# Designing a Minibinder for Peptide Deformylase, One Step at a Time

The target is peptide deformylase from the Patescibacteria group.

Target sequence: MILPITTYPTPSLFEASEHIDAPFLLRKETQTLIDNMIDTMYADDGIGLAAPQIGKNIQLCVIGRDAFKDHDNPQDTALINPRWEPMSRKKVWDTEGCLSVPKTYGKVRRYKEIRVVAKDRTGKELIFEAKGFLARVIQHEVDHLNGILFIDKAKGIYTV

Starting binder sequence: ISRPIRVRVEFFYKDGSRETKIVETIEEAAYEAHKRIEEGVLKVRVINLDDGDRLLFEIEVPQ

Predicted starting complex, target first:
């Protein structure tokens, strides 16, 4: 099912998201929400979607399989309670946009390589290294879970 | 952030000249368009080559 995207300046986009415990994750409603978020991400040609963007302030995001193409086992992935840390000081500027800030773009500096720790949708530990485009996408989505939009970090913001 | 796709960016200049570039994301296309607006481009068309040449967006610079 396709869910409505919340757009700037809706308050949920600026709120920190709540931790998800195992009982909440395993509810049928939460599993359906994950599926609907993946459907919504694809319907809008996105590579990632965070729960605040559909009006739910919980520590959940989804990443499309194409982001994983240069990594092991590429598949559409839900990240529950994700956190990351840089694996090096290397940072890269690149242009970002966001479904929640329509027609708006800017250059954002992100770590090139990060280590990610999360739970998968079954509640199992998920630990991996993300590089390049995948690293950028994950940092972007985790920022949403902290109430941070890319425009808060971007230089040279413009609209098309 | 958008899925990687093949995007054709078409630039139209006041003197009648044209430019074309292929990029791999909508974000990259938007950046290329933005640069040329600062350089005096008249119109930019952004086309999804992976979706039947669907027009993603078009910019006409106000005169």
């Amino acid at each position: 099912m396709i869910l409505p995207i919340t757009t700037y300046p809706t308050p949920s986009l600026f709120e920190a998201s709540e931790h998800i415990d195992a009982p909440f994750l395993l509810r049928k409603e939460t599993q359906t929400l994950i599926d609907n978020m993946i459907d919504t991400m694809y319907a809008d040609d996105g590579i990632g979607l965070a729960a605040p963007q559909i009006g739910k302030n919980i520590q959940l995001c989804v990443i499309g399989r194409d982001a994983f193409k240069d990594h092991d086992n590429p598949q559409d992935t839900a990240l529950i309670n994700p956190r990351w840390e840089p694996m090096s000081r290397k940072k890269v500027w690149d242009t970002e946009g966001c479904l929640s800030v329509p027609k708006t773009y800017g250059k954002v500096r992100r770590y090139k390589e990060i280590r990610v720790v999360a739970k998968d949708r079954t509640g199992k530990e998920l630990i991996f290294e993300a590089k390049g485009f995948l690293a950028r996408v994950i940092q972007h989505e985790v920022d949403h879970l902290n109430g941070i939009l890319f425009i808060d970090k971007a230089k040279g913001i413009y609209t098309v | 952030i958008s899925r990687p796709i093949r995007v054709r960016v078409e630039f139209f200049y006041k003197d009648g000249s044209r430019e074309t570039k292929i990029v791999e994301t909508i974000e990259e296309a938007a950046y290329e368009a933005h640069k040329r607006i600062e350089e005096g481009v008249l119109k930019v068309r952004v086309i999804n080559l992976d979706d039947g040449d669907r027009l993603l967006f078009e910019i006409e610079v106000p005169q």

All structures and binding effects described here are computed, not measured; they are plausible, but they remain predictions.

## 1. Ser2→Gly and Ile59→Lys

This design pairs Ser2→Gly, in the binder's first loop, with Ile59→Lys, on its fourth strand. The pair is predicted to be harmless, with affinity about level with the parent sequence, which stays as it was. Ser2 makes only light contact with the target's Asp45, Gly46, Ile47 and Phe133, and Gly2 does the same. Ile59 rests against the target's Val160, while Lys59 touches it more lightly. Both positions probably sit where a change of side chain costs little.

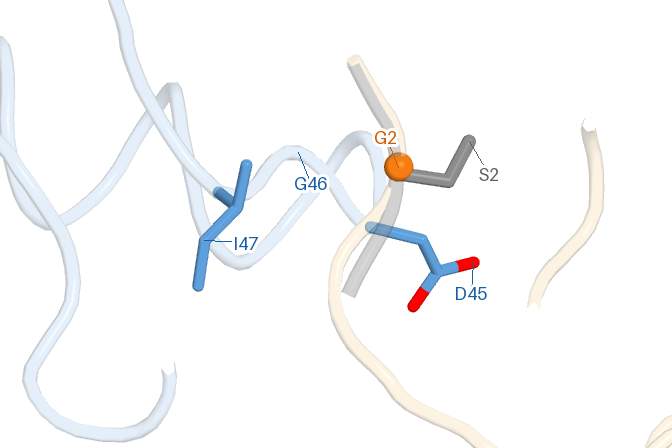
Ser2→Gly near the target's Asp45, Gly46 and Ile47, with the old side chain in gray, the new one in orange and target residues in blue. Here and below, any dashes link polar atoms that lie close in one sampled model; some don't hold up in repeat predictions, and the text doesn't count them.

## 2. Ser2→Gly

Here Ser2→Gly is tested alone. Predicted affinity barely moves, and the parent sequence is kept. Gly2 repeats the serine's light contacts, while the neighboring binder residue Pro4 now also reaches the target's Ile47 and Asp66. Serine's small hydroxyl group was probably contributing little, so losing it matters little.

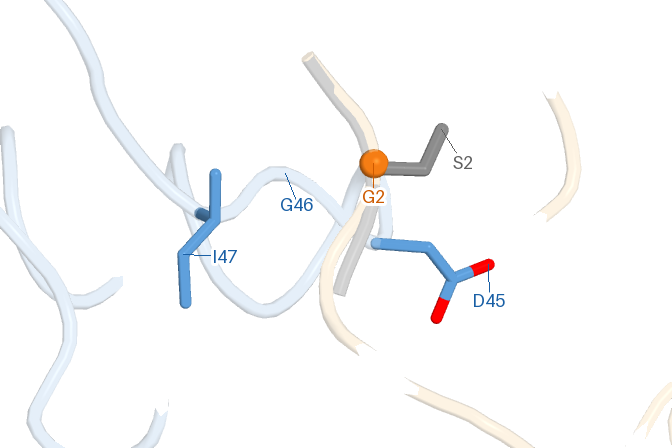
Ser2→Gly alone, beside the target's Asp45, Gly46 and Ile47.

## 3. Ile26→Met and Ala30→Gln

Both mutations are on the binder's first helix. Together they rank far lower than the parent sequence and are dropped. In the parent, Ala30 sits against the target's Tyr105, and Ile26 brushes the same ring. The model finds no reliable placement for the variant, so its new contacts can't be read. Glutamine is much larger than alanine and may crowd the tyrosine, though the two mutations are not separated.

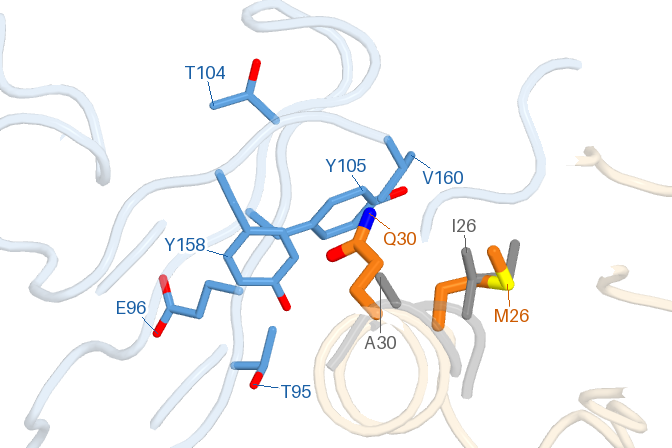
Ile26→Met and Ala30→Gln laid onto the earlier design's pose, near the target's Tyr105, Glu96 and Tyr158.

## 4. Ile1→Met, Ser2→Glu and Glu27→Asp

Two mutations fall in the first loop and one on the first helix. This design is disfavored by the calculation, and the parent sequence stands. Ile1 is a busy residue: its backbone hydrogen-bonds with the backbones of the target's Ile47 and Gly97, and its side chain lies among Ile47, Glu96, Phe133, Arg136, Val137 and His140. Glu27 rests against the target's Thr95, Glu96 and Tyr105. The variant's placement is uncertain. Glu2 would bring negative charge near the target's Asp45, a possible source of repulsion, but any of the three could be at fault.

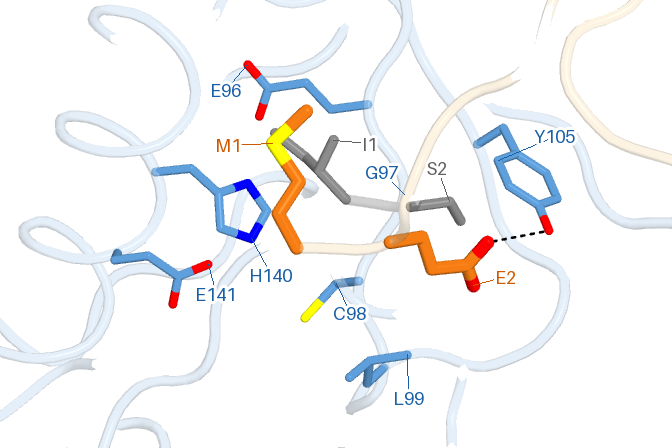
Ile1→Met and Ser2→Glu, with the target's Glu96, Gly97, Tyr105 and His140 among the residues drawn.

## 5. Ile1→Arg and Phe57→Trp

Ile1→Arg changes the first loop, and Phe57→Trp changes the fourth strand. The combination is predicted to be very harmful, so neither mutation is carried forward. Ile1 fills the largely greasy site described above, and Phe57 lies against the target's Val160. No trustworthy arrangement emerges for the variant. A long, charged arginine is probably a poor replacement for isoleucine beside Ile47, Phe133 and Val137, although the tryptophan may share the blame.

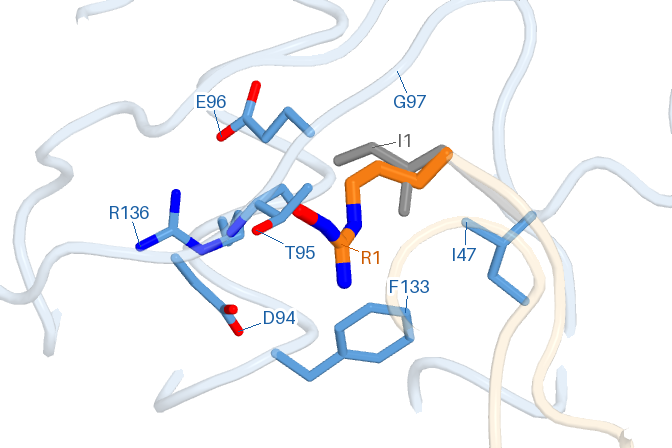
Ile1→Arg near the target's Ile47, Glu96, Phe133 and Arg136.

## 6. Pro4→Arg, Glu27→Asp and Ala30→Ser

This design changes Pro4 in the first loop and Glu27 and Ala30 on the first helix. Predicted affinity falls sharply, and the parent sequence remains. Pro4 packs against the target's Phe133, Glu27 touches Thr95, Glu96 and Tyr105, and Ala30 meets Tyr105. The variant has no dependable modelled position. Arginine is larger and charged where proline offered a compact, nonpolar surface to a phenylalanine, which may hurt, but the result belongs to all three mutations.

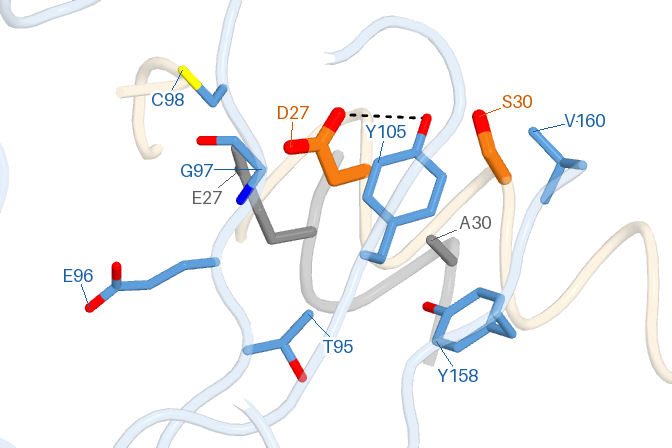
Glu27→Asp and Ala30→Ser near the target's Thr95, Glu96 and Tyr105.

## 7. Tyr31→Glu, Arg54→Gly and Phe57→Arg

One helix residue and two residues of the fourth strand change here. The design ranks far below the parent sequence and is set aside. Tyr31 lies along the target's Lys107, and its backbone hydrogen-bonds to Tyr158. Arg54 forms a salt bridge with the target's Asp45, and Phe57 packs on Val160. The variant's pose is unclear, but glycine has no side chain with which to keep that salt bridge. That loss may contribute, alongside the other two changes.

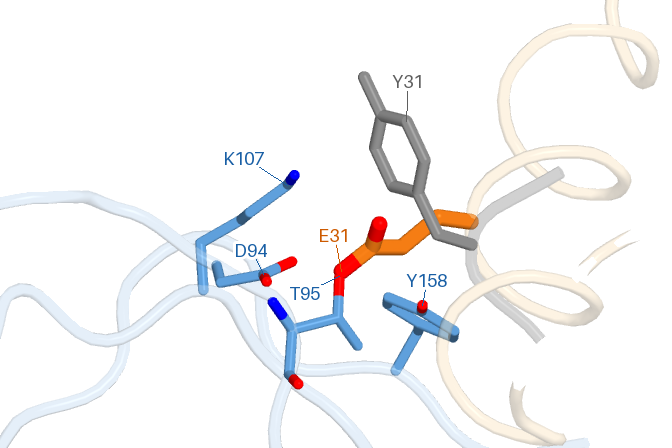
Tyr31→Glu laid onto the earlier design's pose, near the target's Asp94, Thr95, Lys107 and Tyr158.

## 8. Arg3→Leu, Glu27→Tyr and Ala30→Val

Arg3 is in the first loop; Glu27 and Ala30 are on the first helix. Changing all three is strongly disfavored by the calculation, and the parent sequence is retained. Arg3 packs on the target's Asp45 and Ile47 and pairs with Asp45 through its backbone. The variant can't be placed with any certainty. Leucine gives up a positive charge next to the negative Asp45, a plausible cost, though the helix mutations add bulk near Tyr105 and could matter as much.

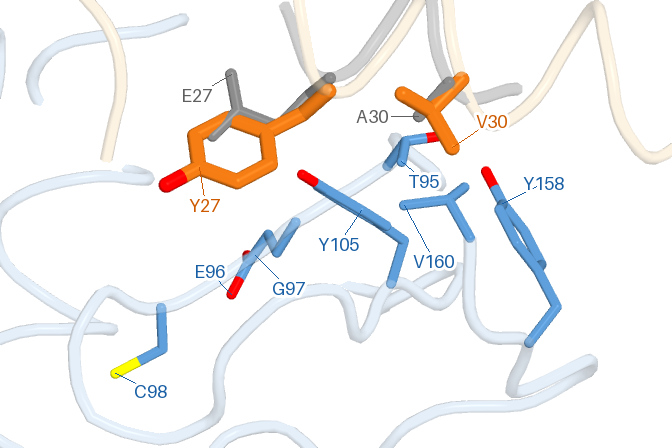
Glu27→Tyr and Ala30→Val near the target's Thr95, Glu96, Tyr105 and Tyr158.

## 9. Ser2→Gly, Glu27→Asp and Asp53→Asn

Ser2→Gly returns, joined by Glu27→Asp on the first helix and Asp53→Asn on the fourth strand. The trio is predicted to be harmful, and the parent sequence holds. Asp27 still touches the target's Thr95 and Tyr105, and its side chain hydrogen-bonds to the backbone of Gly97, but it no longer packs on Glu96. Position 53 has no steady target contact before or after. Since Ser2→Gly alone is nearly neutral, suspicion falls on the other two; aspartate's shorter side chain may simply reach less well.

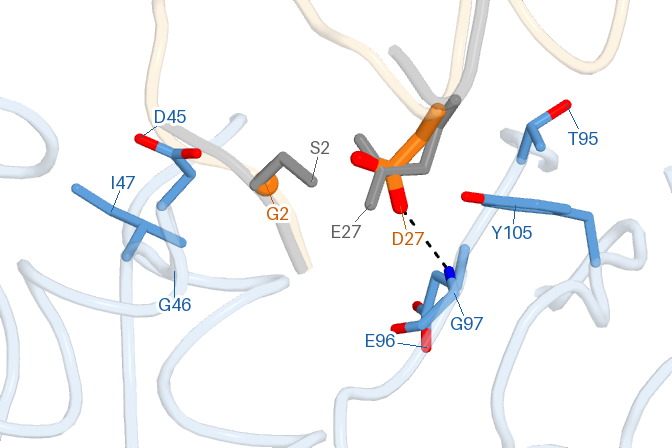
Glu27→Asp and Ser2→Gly, with the target's Asp45, Ile47, Thr95, Glu96 and Tyr105 among the residues drawn.

## 10. Ser2→Arg and Arg3→Gly

These neighbors in the first loop change together, in effect moving the arginine one place along. Predicted affinity decreases greatly, and both mutations are discarded. In the parent sequence, Arg3 packs on the target's Asp45 and Ile47, while Ser2 makes only light contact. The variant has no reliable pose. An arginine at position 2 apparently does not make up for losing the one at position 3, perhaps because its charge is no longer well placed for Asp45.

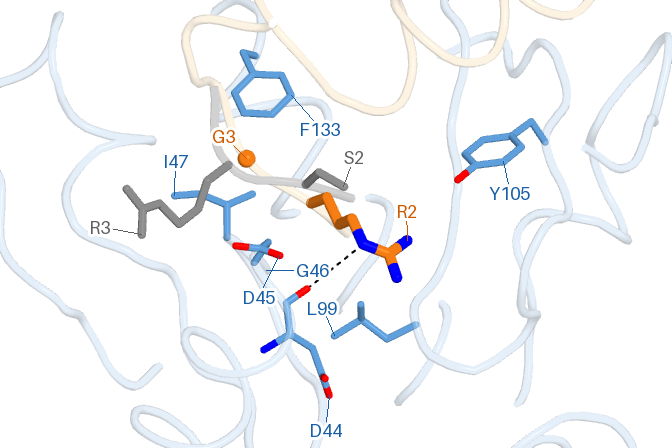
Ser2→Arg and Arg3→Gly near the target's Asp45, Gly46, Ile47 and Phe133.

## 11. Ile26→Glu, Glu27→Asp and Ala30→Asp

Three first-helix residues change, leaving acidic side chains at all three positions. The design is predicted to be very harmful, so the parent sequence continues. Ile26 and Ala30 both meet the target's Tyr105, the first only lightly, and Glu27 reaches Thr95, Glu96 and Tyr105. The variant's placement is unresolved. Extra negative charge near the target's Glu96 may be unwelcome, but the three effects can't be told apart.

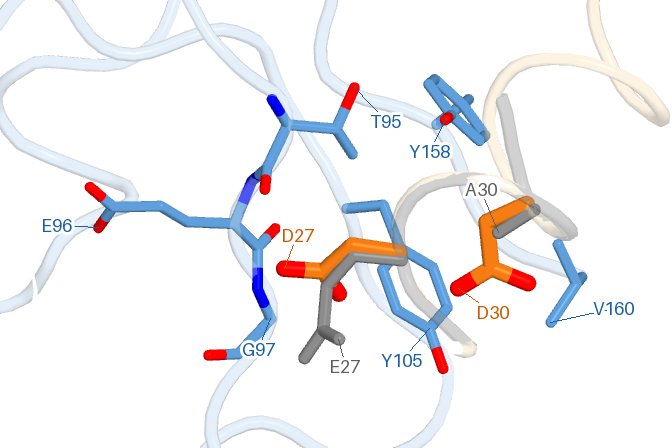
Glu27→Asp and Ala30→Asp laid onto the earlier design's pose, near the target's Thr95, Glu96 and Tyr105.

## 12. Glu27→Tyr

This time Glu27→Tyr stands alone on the first helix. It ranks lower than the parent sequence, which is kept. Glu27 packs on the target's Thr95, Glu96 and Tyr105, whereas the tyrosine variant has no well-defined pose. The bulkier aromatic ring probably doesn't fit the space that the slimmer glutamate occupies.

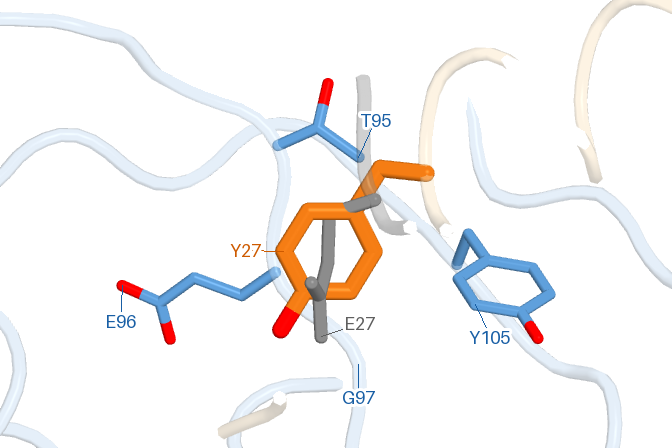
Glu27→Tyr near the target's Thr95, Glu96, Gly97 and Tyr105.

## 13. Ser2→Gly, Tyr31→Glu and Asp50→Glu

Ser2→Gly appears with Tyr31→Glu on the first helix and Asp50→Glu in a loop. The calculation favors this design, and all three mutations enter the parent sequence. Glu31 forms a salt bridge with the target's Lys107 and a hydrogen bond with Thr95, and keeps the backbone hydrogen bond to Tyr158. It also sits near Asp94, a like charge. Position 50 has no steady target contact. The new pairing with Lys107 is a likely source of the gain, though Asp50→Glu is not tested separately.

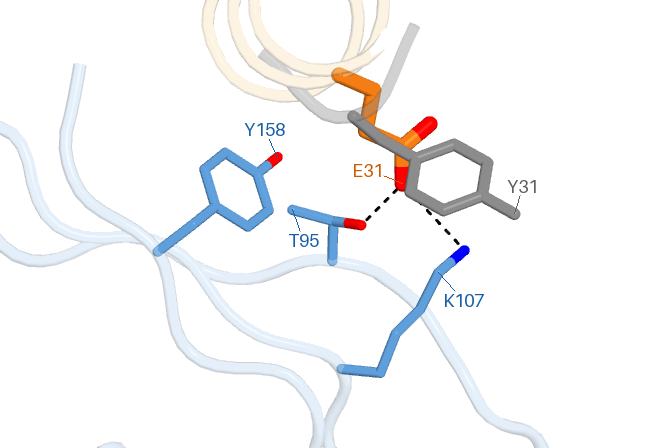
Tyr31→Glu near the target's Thr95, Lys107 and Tyr158.

## 14. Ile59→Lys and Val61→Ala

Ile59→Lys, on the fourth strand, now comes with Val61→Ala in the loop that follows. Predicted affinity increases, and both mutations are carried forward. Lys59 still packs on the target's Val160, and its side chain gains a hydrogen bond to the backbone of Thr159. Position 61 has no steady target contact. Elsewhere, the binder's Asn48 now hydrogen-bonds with the target's Asp45, while Glu31 loses its packing on Thr95. Lysine's polar tip may suit this edge of the interface, but the credit is shared.

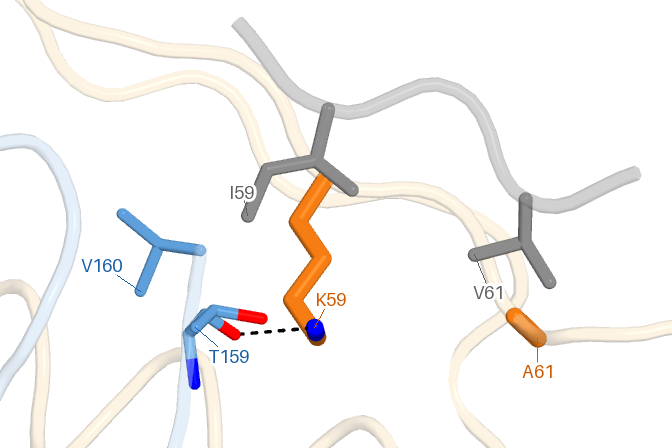
Ile59→Lys and Val61→Ala near the target's Thr159 and Val160.

## 15. Val46→Ala

A single mutation trims a side chain on the third strand. It is predicted to be helpful and joins the parent sequence. Neither Val46 nor Ala46 has a steady contact with the target, so the interface doesn't explain the improvement. An effect within the binder itself is possible, but nothing here shows one.

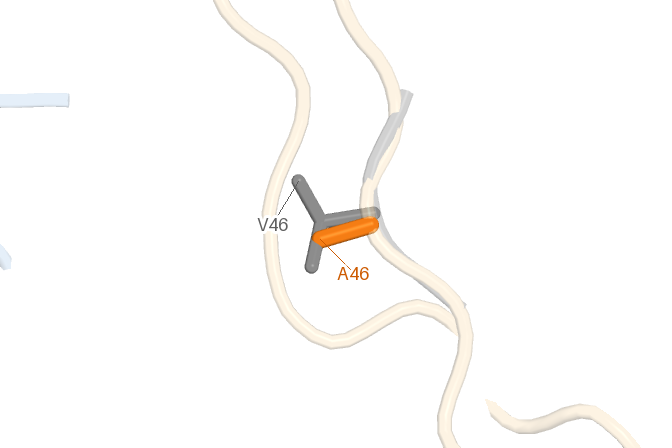
Val46→Ala, with no target residue close enough to be drawn.

## 16. Ile1→Glu and Glu27→Asp

The first-loop Ile1 and first-helix Glu27 change together. This design ranks far lower, leaving the parent sequence untouched. Ile1 still occupies its site among the target's Ile47, Phe133 and Val137, and Glu27's side chain now also hydrogen-bonds to the backbone of Gly97. The variant yields no dependable pose. Putting a charged glutamate among nonpolar neighbors is probably costly, though Glu27→Asp may add to the harm.

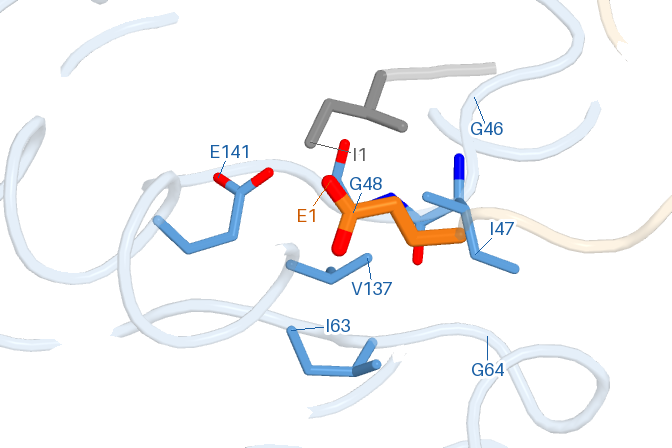
Ile1→Glu laid onto the earlier design's pose, with the target's Ile47, Val137 and Glu141 among the residues drawn.

## 17. Ile1→Tyr

Ile1→Tyr is made alone in the first loop. It is strongly disfavored by the calculation, and Ile1 stays. Yet Tyr1 keeps the backbone hydrogen bonds with the target's Ile47 and Gly97 and packs on the same residues as before. The listed contacts therefore don't explain the drop. Tyrosine's greater size may make for a less comfortable fit, but that is only a guess.

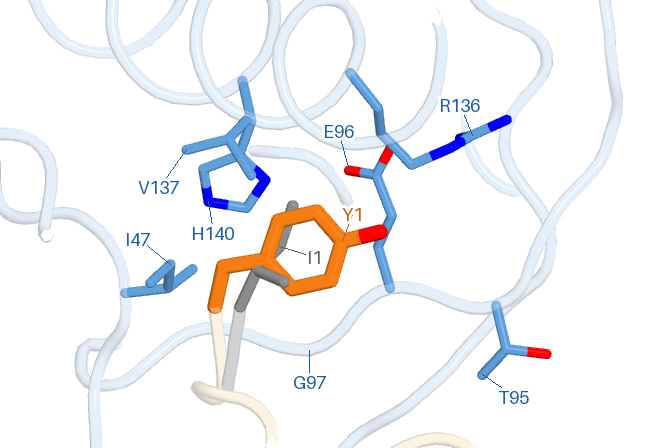
Ile1→Tyr near the target's Ile47, Glu96, Arg136, Val137 and His140.

## 18. Ile26→Phe, Glu27→Leu and His34→Leu

Three first-helix positions become larger or more nonpolar. The combination is predicted to be very harmful, and the parent sequence is unchanged. Glu27 packs on the target's Thr95, Glu96 and Tyr105 and hydrogen-bonds to Gly97's backbone; His34 rests on Tyr158. The variant's pose is not reliable. Leucine can't supply the hydrogen bond that Glu27's side chain makes, which may be part of the loss.

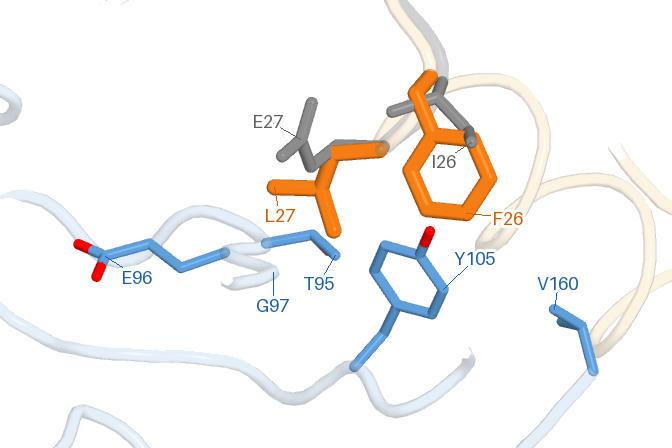
Ile26→Phe and Glu27→Leu laid onto the earlier design's pose, near the target's Thr95, Glu96, Gly97 and Tyr105.

The overall best is the design reached with Val46→Ala. It carries Ser2→Gly, Tyr31→Glu, Val46→Ala, Asp50→Glu, Ile59→Lys and Val61→Ala, and its predicted affinity is far higher than that of the starting sequence.

Final binder sequence: IGRPIRVRVEFFYKDGSRETKIVETIEEAAEEAHKRIEEGVLKVRAINLEDGDRLLFEKEAPQ

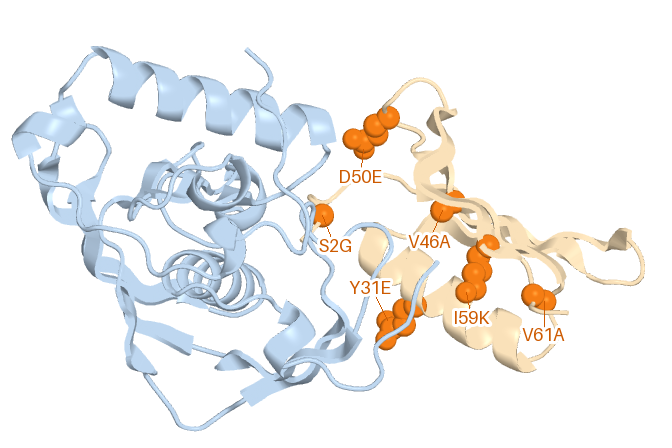
The whole final complex, with the target in pale blue, the binder in pale orange and the side chains that differ from the start shown as orange spheres.

## What this target wants from a binder

The predictions favor an isoleucine at position 1, set among the target's Ile47, Phe133 and Val137. Tyrosine alone is much worse there, and methionine, arginine and glutamate all appear in losing combinations, so both charge and a change of size look risky.

Position 27 favors glutamate, which reaches Thr95, Glu96, Tyr105 and the backbone of Gly97. Tyrosine alone is worse, and designs with aspartate or leucine also lose, though always alongside other mutations. Nearby, a small alanine at position 30 seems the safe choice against Tyr105: every design that replaces it fares far worse, but never with that change alone.

Around the target's Asp45, the calculations favor positive charge from Arg3 and Arg54. Designs lacking either one rank far lower, again with other changes present. At position 31, glutamate can pair with Lys107, and it belongs to a winning combination; its one failure came together with the loss of Arg54 and Phe57. Position 59 accepts lysine, which can reach Thr159's backbone while resting on Val160.

Pro4, His34 and Phe57 are best left alone for now, since changing them was tried only in losing combinations. Position 2 tolerates glycine, while arginine and glutamate there appear only in designs that lose. Finally, Val46→Ala is a reminder that a residue without target contacts can still shift the prediction, for reasons the interface doesn't reveal.